# Binding the strand and helices of a HicB antitoxin

An arginine projects from an exposed strand of the target, a HicB family antitoxin from Lactobacillaceae, and meets acidic side chains on a 63-residue minibinder. The binder pairs its second strand with this one and rests its first two helices against the target's helices.

Target: MVEKKSGNIALRIDPELHEKITRLAAADQRSVNSYITKVLEKNVENSSFEDRQFVGTTVPGRKINDKNGLVDVSGIYYRYLIEDNQKVDKTANYVILEASGNVLTLRKIEETN

Starting binder: SEDRFFRLLFRYYRQLSPEDREAFNQAPLRAEPMPDGTVEMNWEFKSPAAAEAMRKVARELQQ

Backbone model:
């Protein structure tokens, strides 16, 4: 079933953890939400230069070797994780969502046709 | 600890596309103290992928 959804997701955390996050945010002159976002974005930006260059690029499925667990990106071999543990489709294209260390996280690009 | 909280968040956040990460960043957050002493942090996501990422965090945080 395809539909637009508003997804409300709740986390229950200890009051001590919330207080610490609140203090960290206040020390950084931010709301809690802004602080969490800053930490997440900062870790993405502080990824190695190579990691940032891969995010958003496309890799053909034929470059993914499901026998040895490696993907060939411009002649360099990386380990990969496919979103939701899906099988490799050699006829599809994949977008690199994340690059951290030697691991690329891949999402299959769905064709509209 | 806050380290575990952020590591779980980052684990699934980094798997999102740049577009879905931006949608994650824009989601409103509300925090409310609960009668049992815990704090409920609620995000409203428009991106199904961002919502799923946080849902995975919620499952693992409960463990």
């Amino acid at each position: 079933m395809v539909e637009k959804k508003s997804g409300n997701i709740a986390l229950r955390i200890d009051p001590e953890l919330h207080e610490k996050i609140t203090r960290l945010a206040a020390a950084d002159q931010r709301s809690v939400n802004s602080y969490i976002t800053k930490v997440l974005e900062k870790n993405v930006e502080n990824s190695s230069f190579e990691d940032r260059q891969f995010v958003g690029t496309t890799v053909p499925g034929r470059k993914i070797n499901d026998k040895n667990g490696l993907v060939d990106v411009s002649g360099i071999y990386y380990r990969y994780l496919i979103e939701d543990n899906q099988k490799v489709d050699k006829t599809a294209n994949y977008v690199i969502l994340e690059a951290s260390g030697n691991v690329l996280t891949l999402r299959k690009i769905e064709e509209t046709n | 600890s806050e380290d575990r909280f952020f590591r779980l968040l980052f684990r699934y956040y980094r798997q999102l596309s740049p577009e879905d990460r931006e949608a994650f960043n824009q989601a409103p957050l509300r925090a409310e103290p609960m009668p049992d002493g815990t704090v409920e942090m609620n995000w409203e996501f428009k991106s199904p992928a961002a919502a799923e990422a946080m849902r995975k965090v919620a499952r693992e945080l409960q463990q």

All structures and effects on binding here are computed, and none has been tested experimentally. Each candidate makes substitutions in the binder and is compared with the working design, the best so far.

## The helical face and strand edge

Q: Binder Phe24, in the second helix, rests on target Leu40. Would changing phenylalanine 24 to tryptophan be preferred for engaging the target?

A: Yes, it is predicted to bind better and becomes the working design. Trp24 keeps the Leu40 contact, while binder Tyr13 and Trp43 gain hydrogen bonds to target Glu41 and Asn33. The larger ring may settle its neighbors against the target.

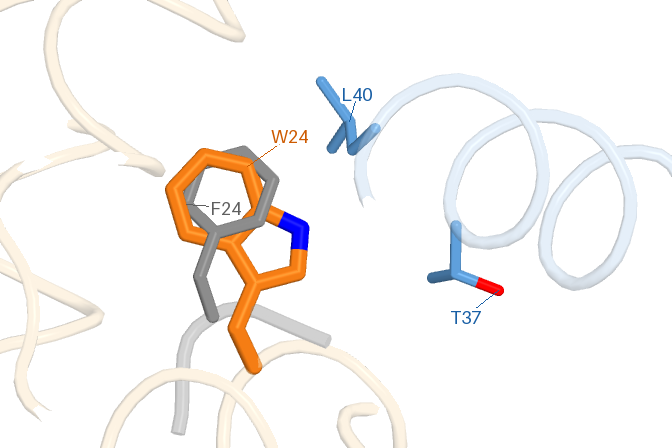
Phenylalanine 24 to tryptophan near target Thr37 and Leu40, with the old side chain gray, the new one orange and target residues blue. Throughout, dashed lines are the polar contacts of just the one model drawn; some don't hold up in repeat predictions, and the text doesn't count them.

Q: Binder Phe6 contacts target Tyr35, Ile36 and Val39; Asn25 meets target Thr37 and Glu41; Trp43 meets target Ile9, Leu11 and Asn33. Will phenylalanine 6 to threonine, asparagine 25 to aspartate and tryptophan 43 to histidine strengthen binding?

A: No, predicted binding is far weaker. The complex cannot be modeled reliably. Replacing two large rings with smaller, more polar groups may remove too much hydrophobic packing.

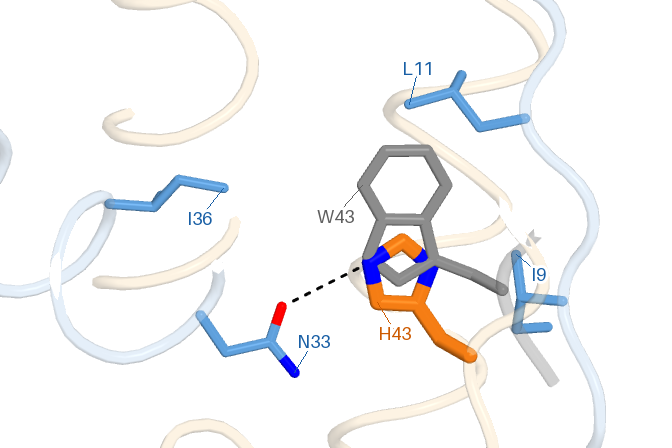
Tryptophan 43 to histidine, with target Ile9, Leu11, Asn33 and Ile36.

Q: Binder Glu44, on the second strand, lies against target Asn8. Which way does affinity move with glutamate 44 to glutamine?

A: Predicted affinity stays put, so Glu44 remains. Glutamine makes the same contact, suggesting that the charge is dispensable.

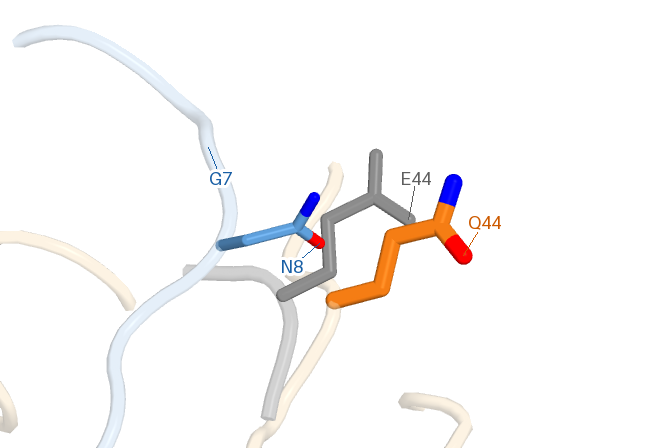
Glutamate 44 to glutamine beside target Gly7 and Asn8.

## Around the binder's third helix

Q: Binder Glu44 touches target Asn8, Met54 covers target Ile9 and Leu11, and Arg55 contacts Ile9 and hydrogen-bonds to the target's Lys5 backbone. Would glutamate 44 to methionine, methionine 54 to leucine and arginine 55 to glycine be preferred?

A: No, the working design is predicted to bind far better. Leu54 keeps both contacts, but Met44 and Gly55 only graze the target. Glycine forfeits the hydrogen bond and may loosen the helix, though its share of the loss is unknown.

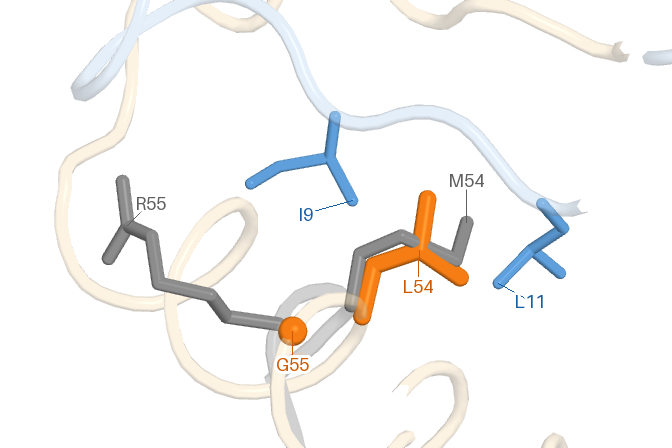
Methionine 54 to leucine and arginine 55 to glycine near target Ile9 and Leu11, with the old binder overlaid on the new pose.

Q: Binder Tyr13 contacts target Leu40 and Val44 and hydrogen-bonds to Glu41; Pro48 meets target Lys4 and Lys5; Leu61 brushes the target's strand. Will tyrosine 13 to methionine, proline 48 to glutamate and leucine 61 to tyrosine tighten binding?

A: No, modeled binding is much weaker. Tyr61 reaches target Leu11 and Ile13, but Met13 retains only Leu40 and Glu48 scarcely meets Lys5. The lost packing and hydrogen bond plausibly outweigh the gain.

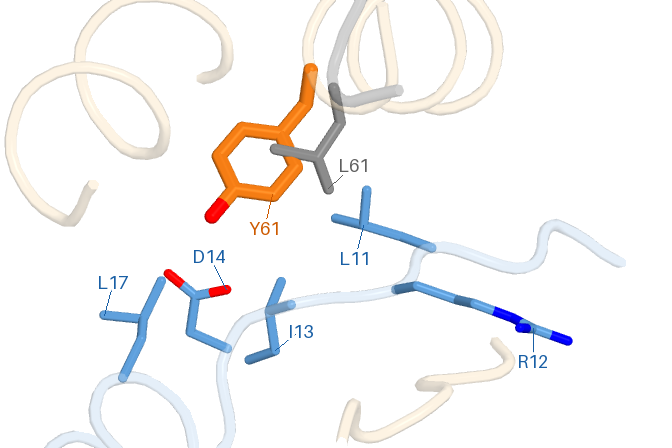
Leucine 61 to tyrosine near target Leu11, Arg12 and Ile13.

## The first helix and paired strand

Q: Binder Phe6 sits on target Tyr35, Ile36 and Val39, Glu32 has no steady partner, and Asn42 hydrogen-bonds to target Asn8 beside Ala10. Where does affinity go with phenylalanine 6 to tryptophan, glutamate 32 to arginine and asparagine 42 to valine?

A: Upward, by prediction, and all three enter the working design. Trp6 spans target Ile21, Ile36, Val39 and Leu40. Val42 keeps the packing without the hydrogen bond, and Arg32 finds no steady partner. Broader hydrophobic coverage and valine's preference for strands may both help, but neither is isolated.

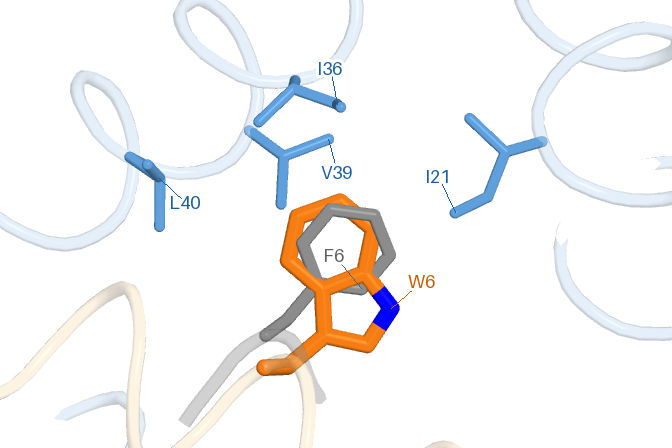
Phenylalanine 6 to tryptophan among target Ile21, Ile36, Val39 and Leu40, with the old binder overlaid on the new pose.

Q: Binder Arg7 has no stable contact, Glu40 forms a salt bridge with target Arg12, and Phe45 meets target Gly7 and Ile9. Would arginine 7 to phenylalanine, glutamate 40 to glutamine and phenylalanine 45 to histidine be favored?

A: No, the working design is predicted to bind better. Phe7 reaches target Ile76 and His45 preserves the old contacts, but Gln40 loses Arg12. The missing charge pair is a plausible cause.

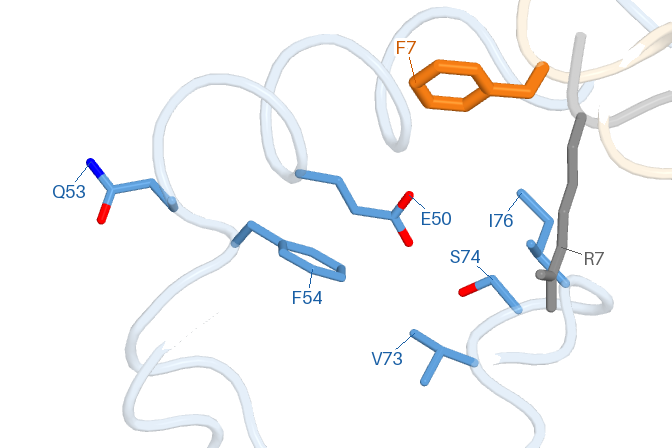
Arginine 7 to phenylalanine near target Phe54, Val73 and Ile76.

Q: Binder Asn25 now hydrogen-bonds to target Asn33 and Thr37, Met34 leans on target Arg12, and Trp43 covers target Leu11 and hydrogen-bonds to Asn33. Will asparagine 25 to aspartate, methionine 34 to leucine and tryptophan 43 to phenylalanine strengthen binding?

A: No, computed binding weakens. Asp25 and Leu34 keep their partners, but Phe43 lacks the ring nitrogen to bond with Asn33, and binder Thr38 loses its hydrogen bond to Arg12. Either loss could contribute.

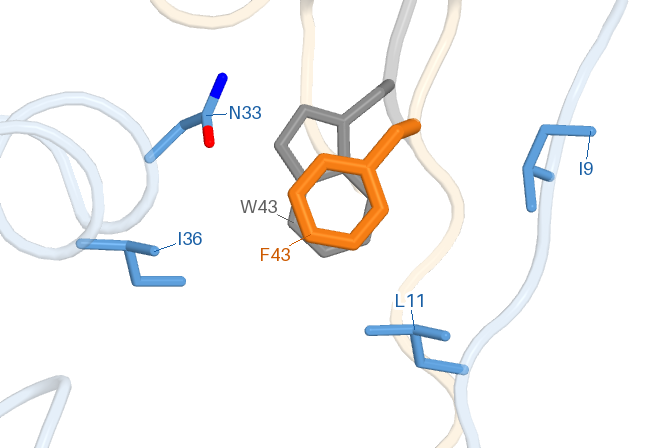
Tryptophan 43 to phenylalanine, with target Ile9, Leu11, Asn33 and Ile36.

Q: Binder Glu2 touches target Leu17 and forms a salt bridge with target Lys20. How does affinity shift with glutamate 2 to serine?

A: Predicted affinity holds steady, and Glu2 stays. Serine keeps only Leu17, so this bridge at the helix tip seems to add little.

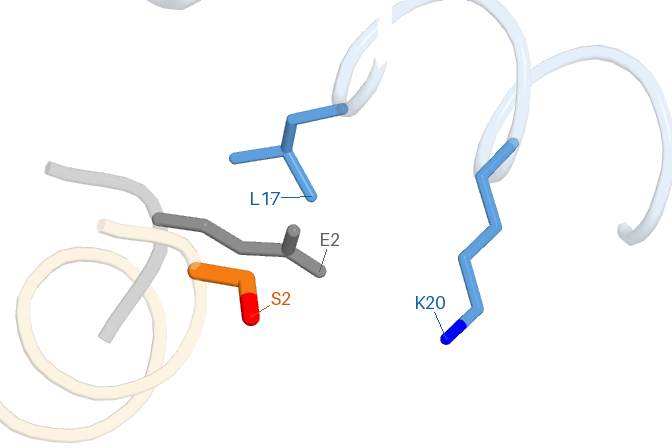
Glutamate 2 to serine near target Leu17 and Lys20.

Q: Binder Tyr13 meets target Leu40, Glu41 and Val44, Arg30 skims target Asn8, and Met54 covers target Ile9 and Leu11. Would tyrosine 13 to asparagine, arginine 30 to alanine and methionine 54 to leucine be preferred?

A: No, the working design binds far better in the model. Asn13 keeps only Leu40, Ala30 has no steady contact, and Leu54 loses Leu11. As with methionine, position 13 no longer reaches Glu41 or Val44, which suggests a need for tyrosine's ring and hydroxyl without proving it.

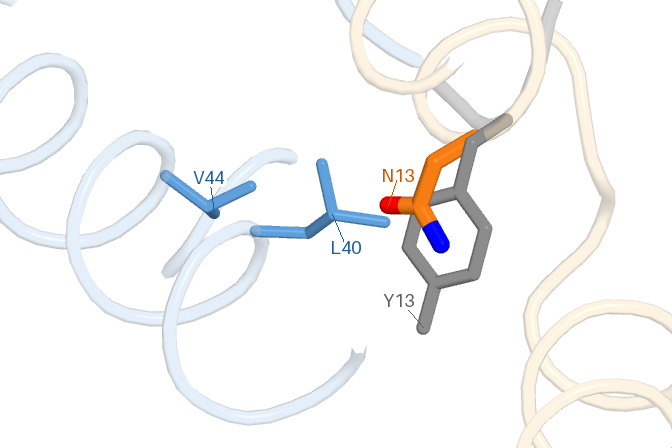
Tyrosine 13 to asparagine near target Leu40 and Val44, with the old binder overlaid on the new pose.

## The hairpin and flanking helices

Q: Binder Glu44 still rests on target Asn8. Will glutamate 44 to aspartate make binding stronger?

A: No, it is predicted to be about as strong, and glutamate is kept. The shorter side chain still reaches Asn8, so length appears to matter little.

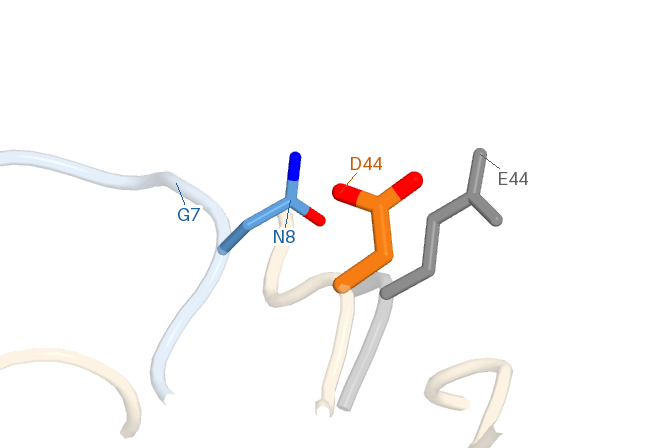
Glutamate 44 to aspartate beside target Gly7 and Asn8.

Q: Binder Asp3 has no steady contact, Leu9 rests on target Leu40, and Arg30 brushes target Asn8. Which way does affinity move with aspartate 3 to lysine, leucine 9 to lysine and arginine 30 to lysine?

A: Sharply downward in the prediction, with no dependable bound arrangement. Putting a charge against hydrophobic Leu40 is a likely cause, though the other substitutions may contribute.

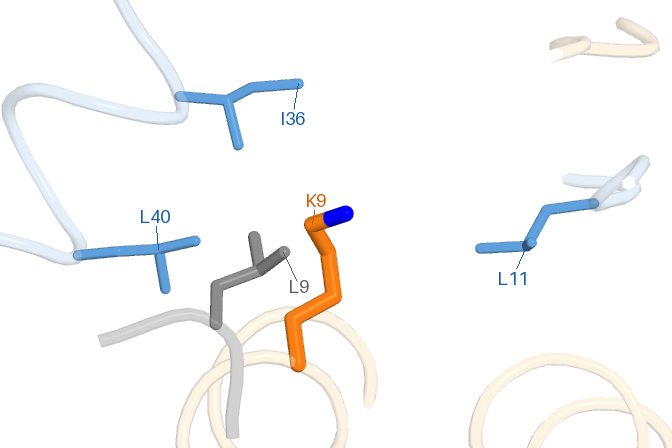
Leucine 9 to lysine near target Leu11, Ile36 and Leu40.

Q: Binder Ala31, in the first strand, contacts target His18. Would alanine 31 to proline be preferred?

A: No, alanine gives better predicted binding. Proline hardly meets His18, and binder Trp24 and Asn25 lose their packing and hydrogen bond, respectively, with target Thr37. Its rigid backbone may distort the strand.

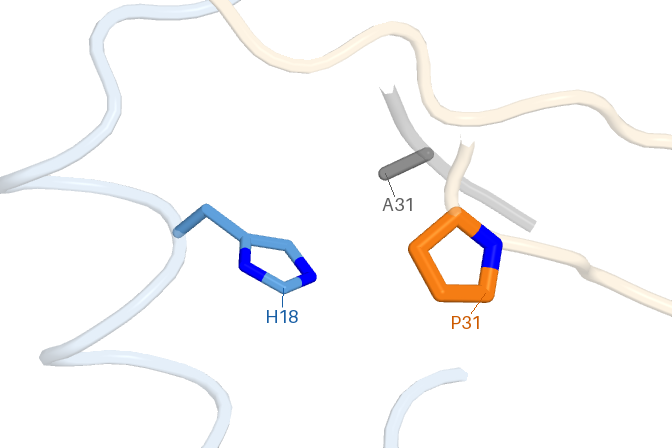
Alanine 31 to proline beside target His18.

Q: Binder Ala51, in the third helix, nestles against target Ser6 and Ile9. Will alanine 51 to proline strengthen the interaction?

A: No, it is predicted to be far weaker. Proline contacts target Gly7 and Asn8 instead, while binder Glu52 loses target Lys4 and Arg55 loses its bond to the Lys5 backbone. Lacking an amide hydrogen, proline probably disturbs the helix holding this segment.

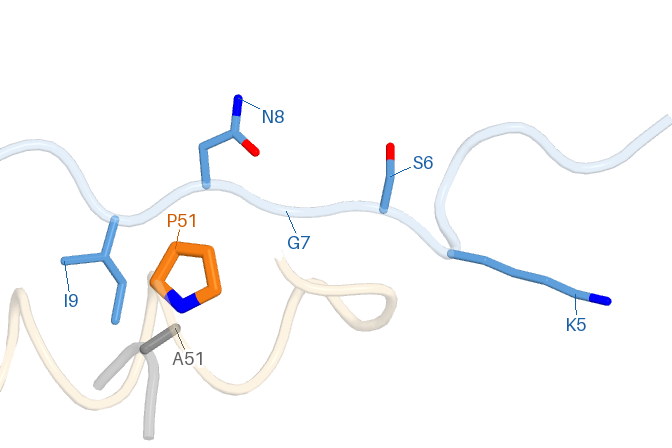
Alanine 51 to proline along target Lys5 through Ile9.

Q: Binder Asp36, in the hairpin loop, forms a salt bridge with target Arg12. Where does affinity go with aspartate 36 to glutamate?

A: Nowhere, according to the model, so Asp36 stays. The bridge survives; binder Thr38 loses its bond to Arg12, while binder Arg14 pairs with target Glu50. Either acid seems to serve.

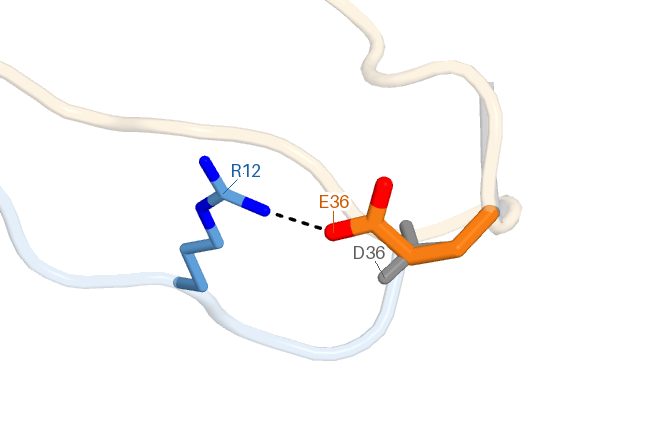
Aspartate 36 to glutamate beside target Arg12, with the old binder overlaid on the new pose.

Q: Binder Glu44 contacts target Asn8. Would reversing its charge, with glutamate 44 to arginine, be preferred?

A: No, neither is predicted to bind better, and Glu44 remains. Arginine also lies against Asn8, suggesting that this position is indifferent to charge.

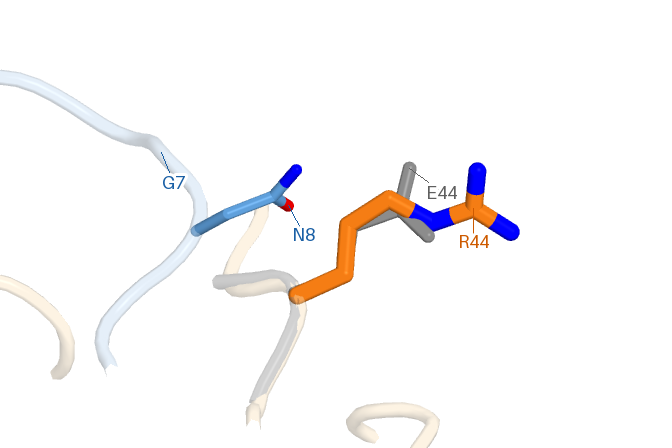
Glutamate 44 to arginine beside target Gly7 and Asn8.

## What this target wants

The best design carries Trp6, Trp24, Arg32 and Val42. It is predicted to bind far better than the starting binder, with a confidently modeled interface.

Final binder: SEDRFWRLLFRYYRQLSPEDREAWNQAPLRARPMPDGTVEMVWEFKSPAAAEAMRKVARELQQ

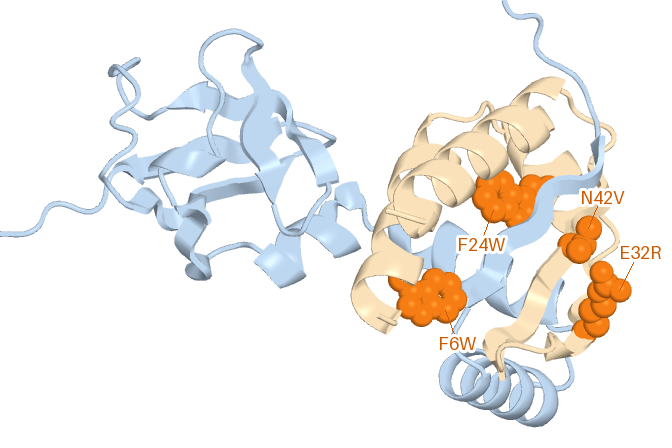
The final complex, with the target pale blue, the binder pale orange and side chains that differ from the start as orange spheres.

The predictions favor a binder strand, residues 39 to 45, pairing its backbone with target Gly7 through Ile13. Acids at binder positions 36 and 40 hold target Arg12, and Trp43 combines packing on target Leu11 with a hydrogen bond to Asn33.

Against the target's helices, they favor large hydrophobic side chains: binder Trp6, Leu9, Phe10 and Tyr13 around target Leu40, with Trp24 beside target Thr37. Binder Ala51, Met54 and Arg55 cover target Ile9 from the third helix. Only the benefit of Trp24 is shown in isolation.

Binder position 44 tolerates polar side chains of varied charge, position 2 can spare its salt bridge, and position 36 accepts either acid. The models argue against proline at 31 or 51. Less certainly, since these substitutions come in groups, they discourage shrinking the rings at 6, 13 and 43, placing charge at 9, neutralizing 40 or putting glycine at 55.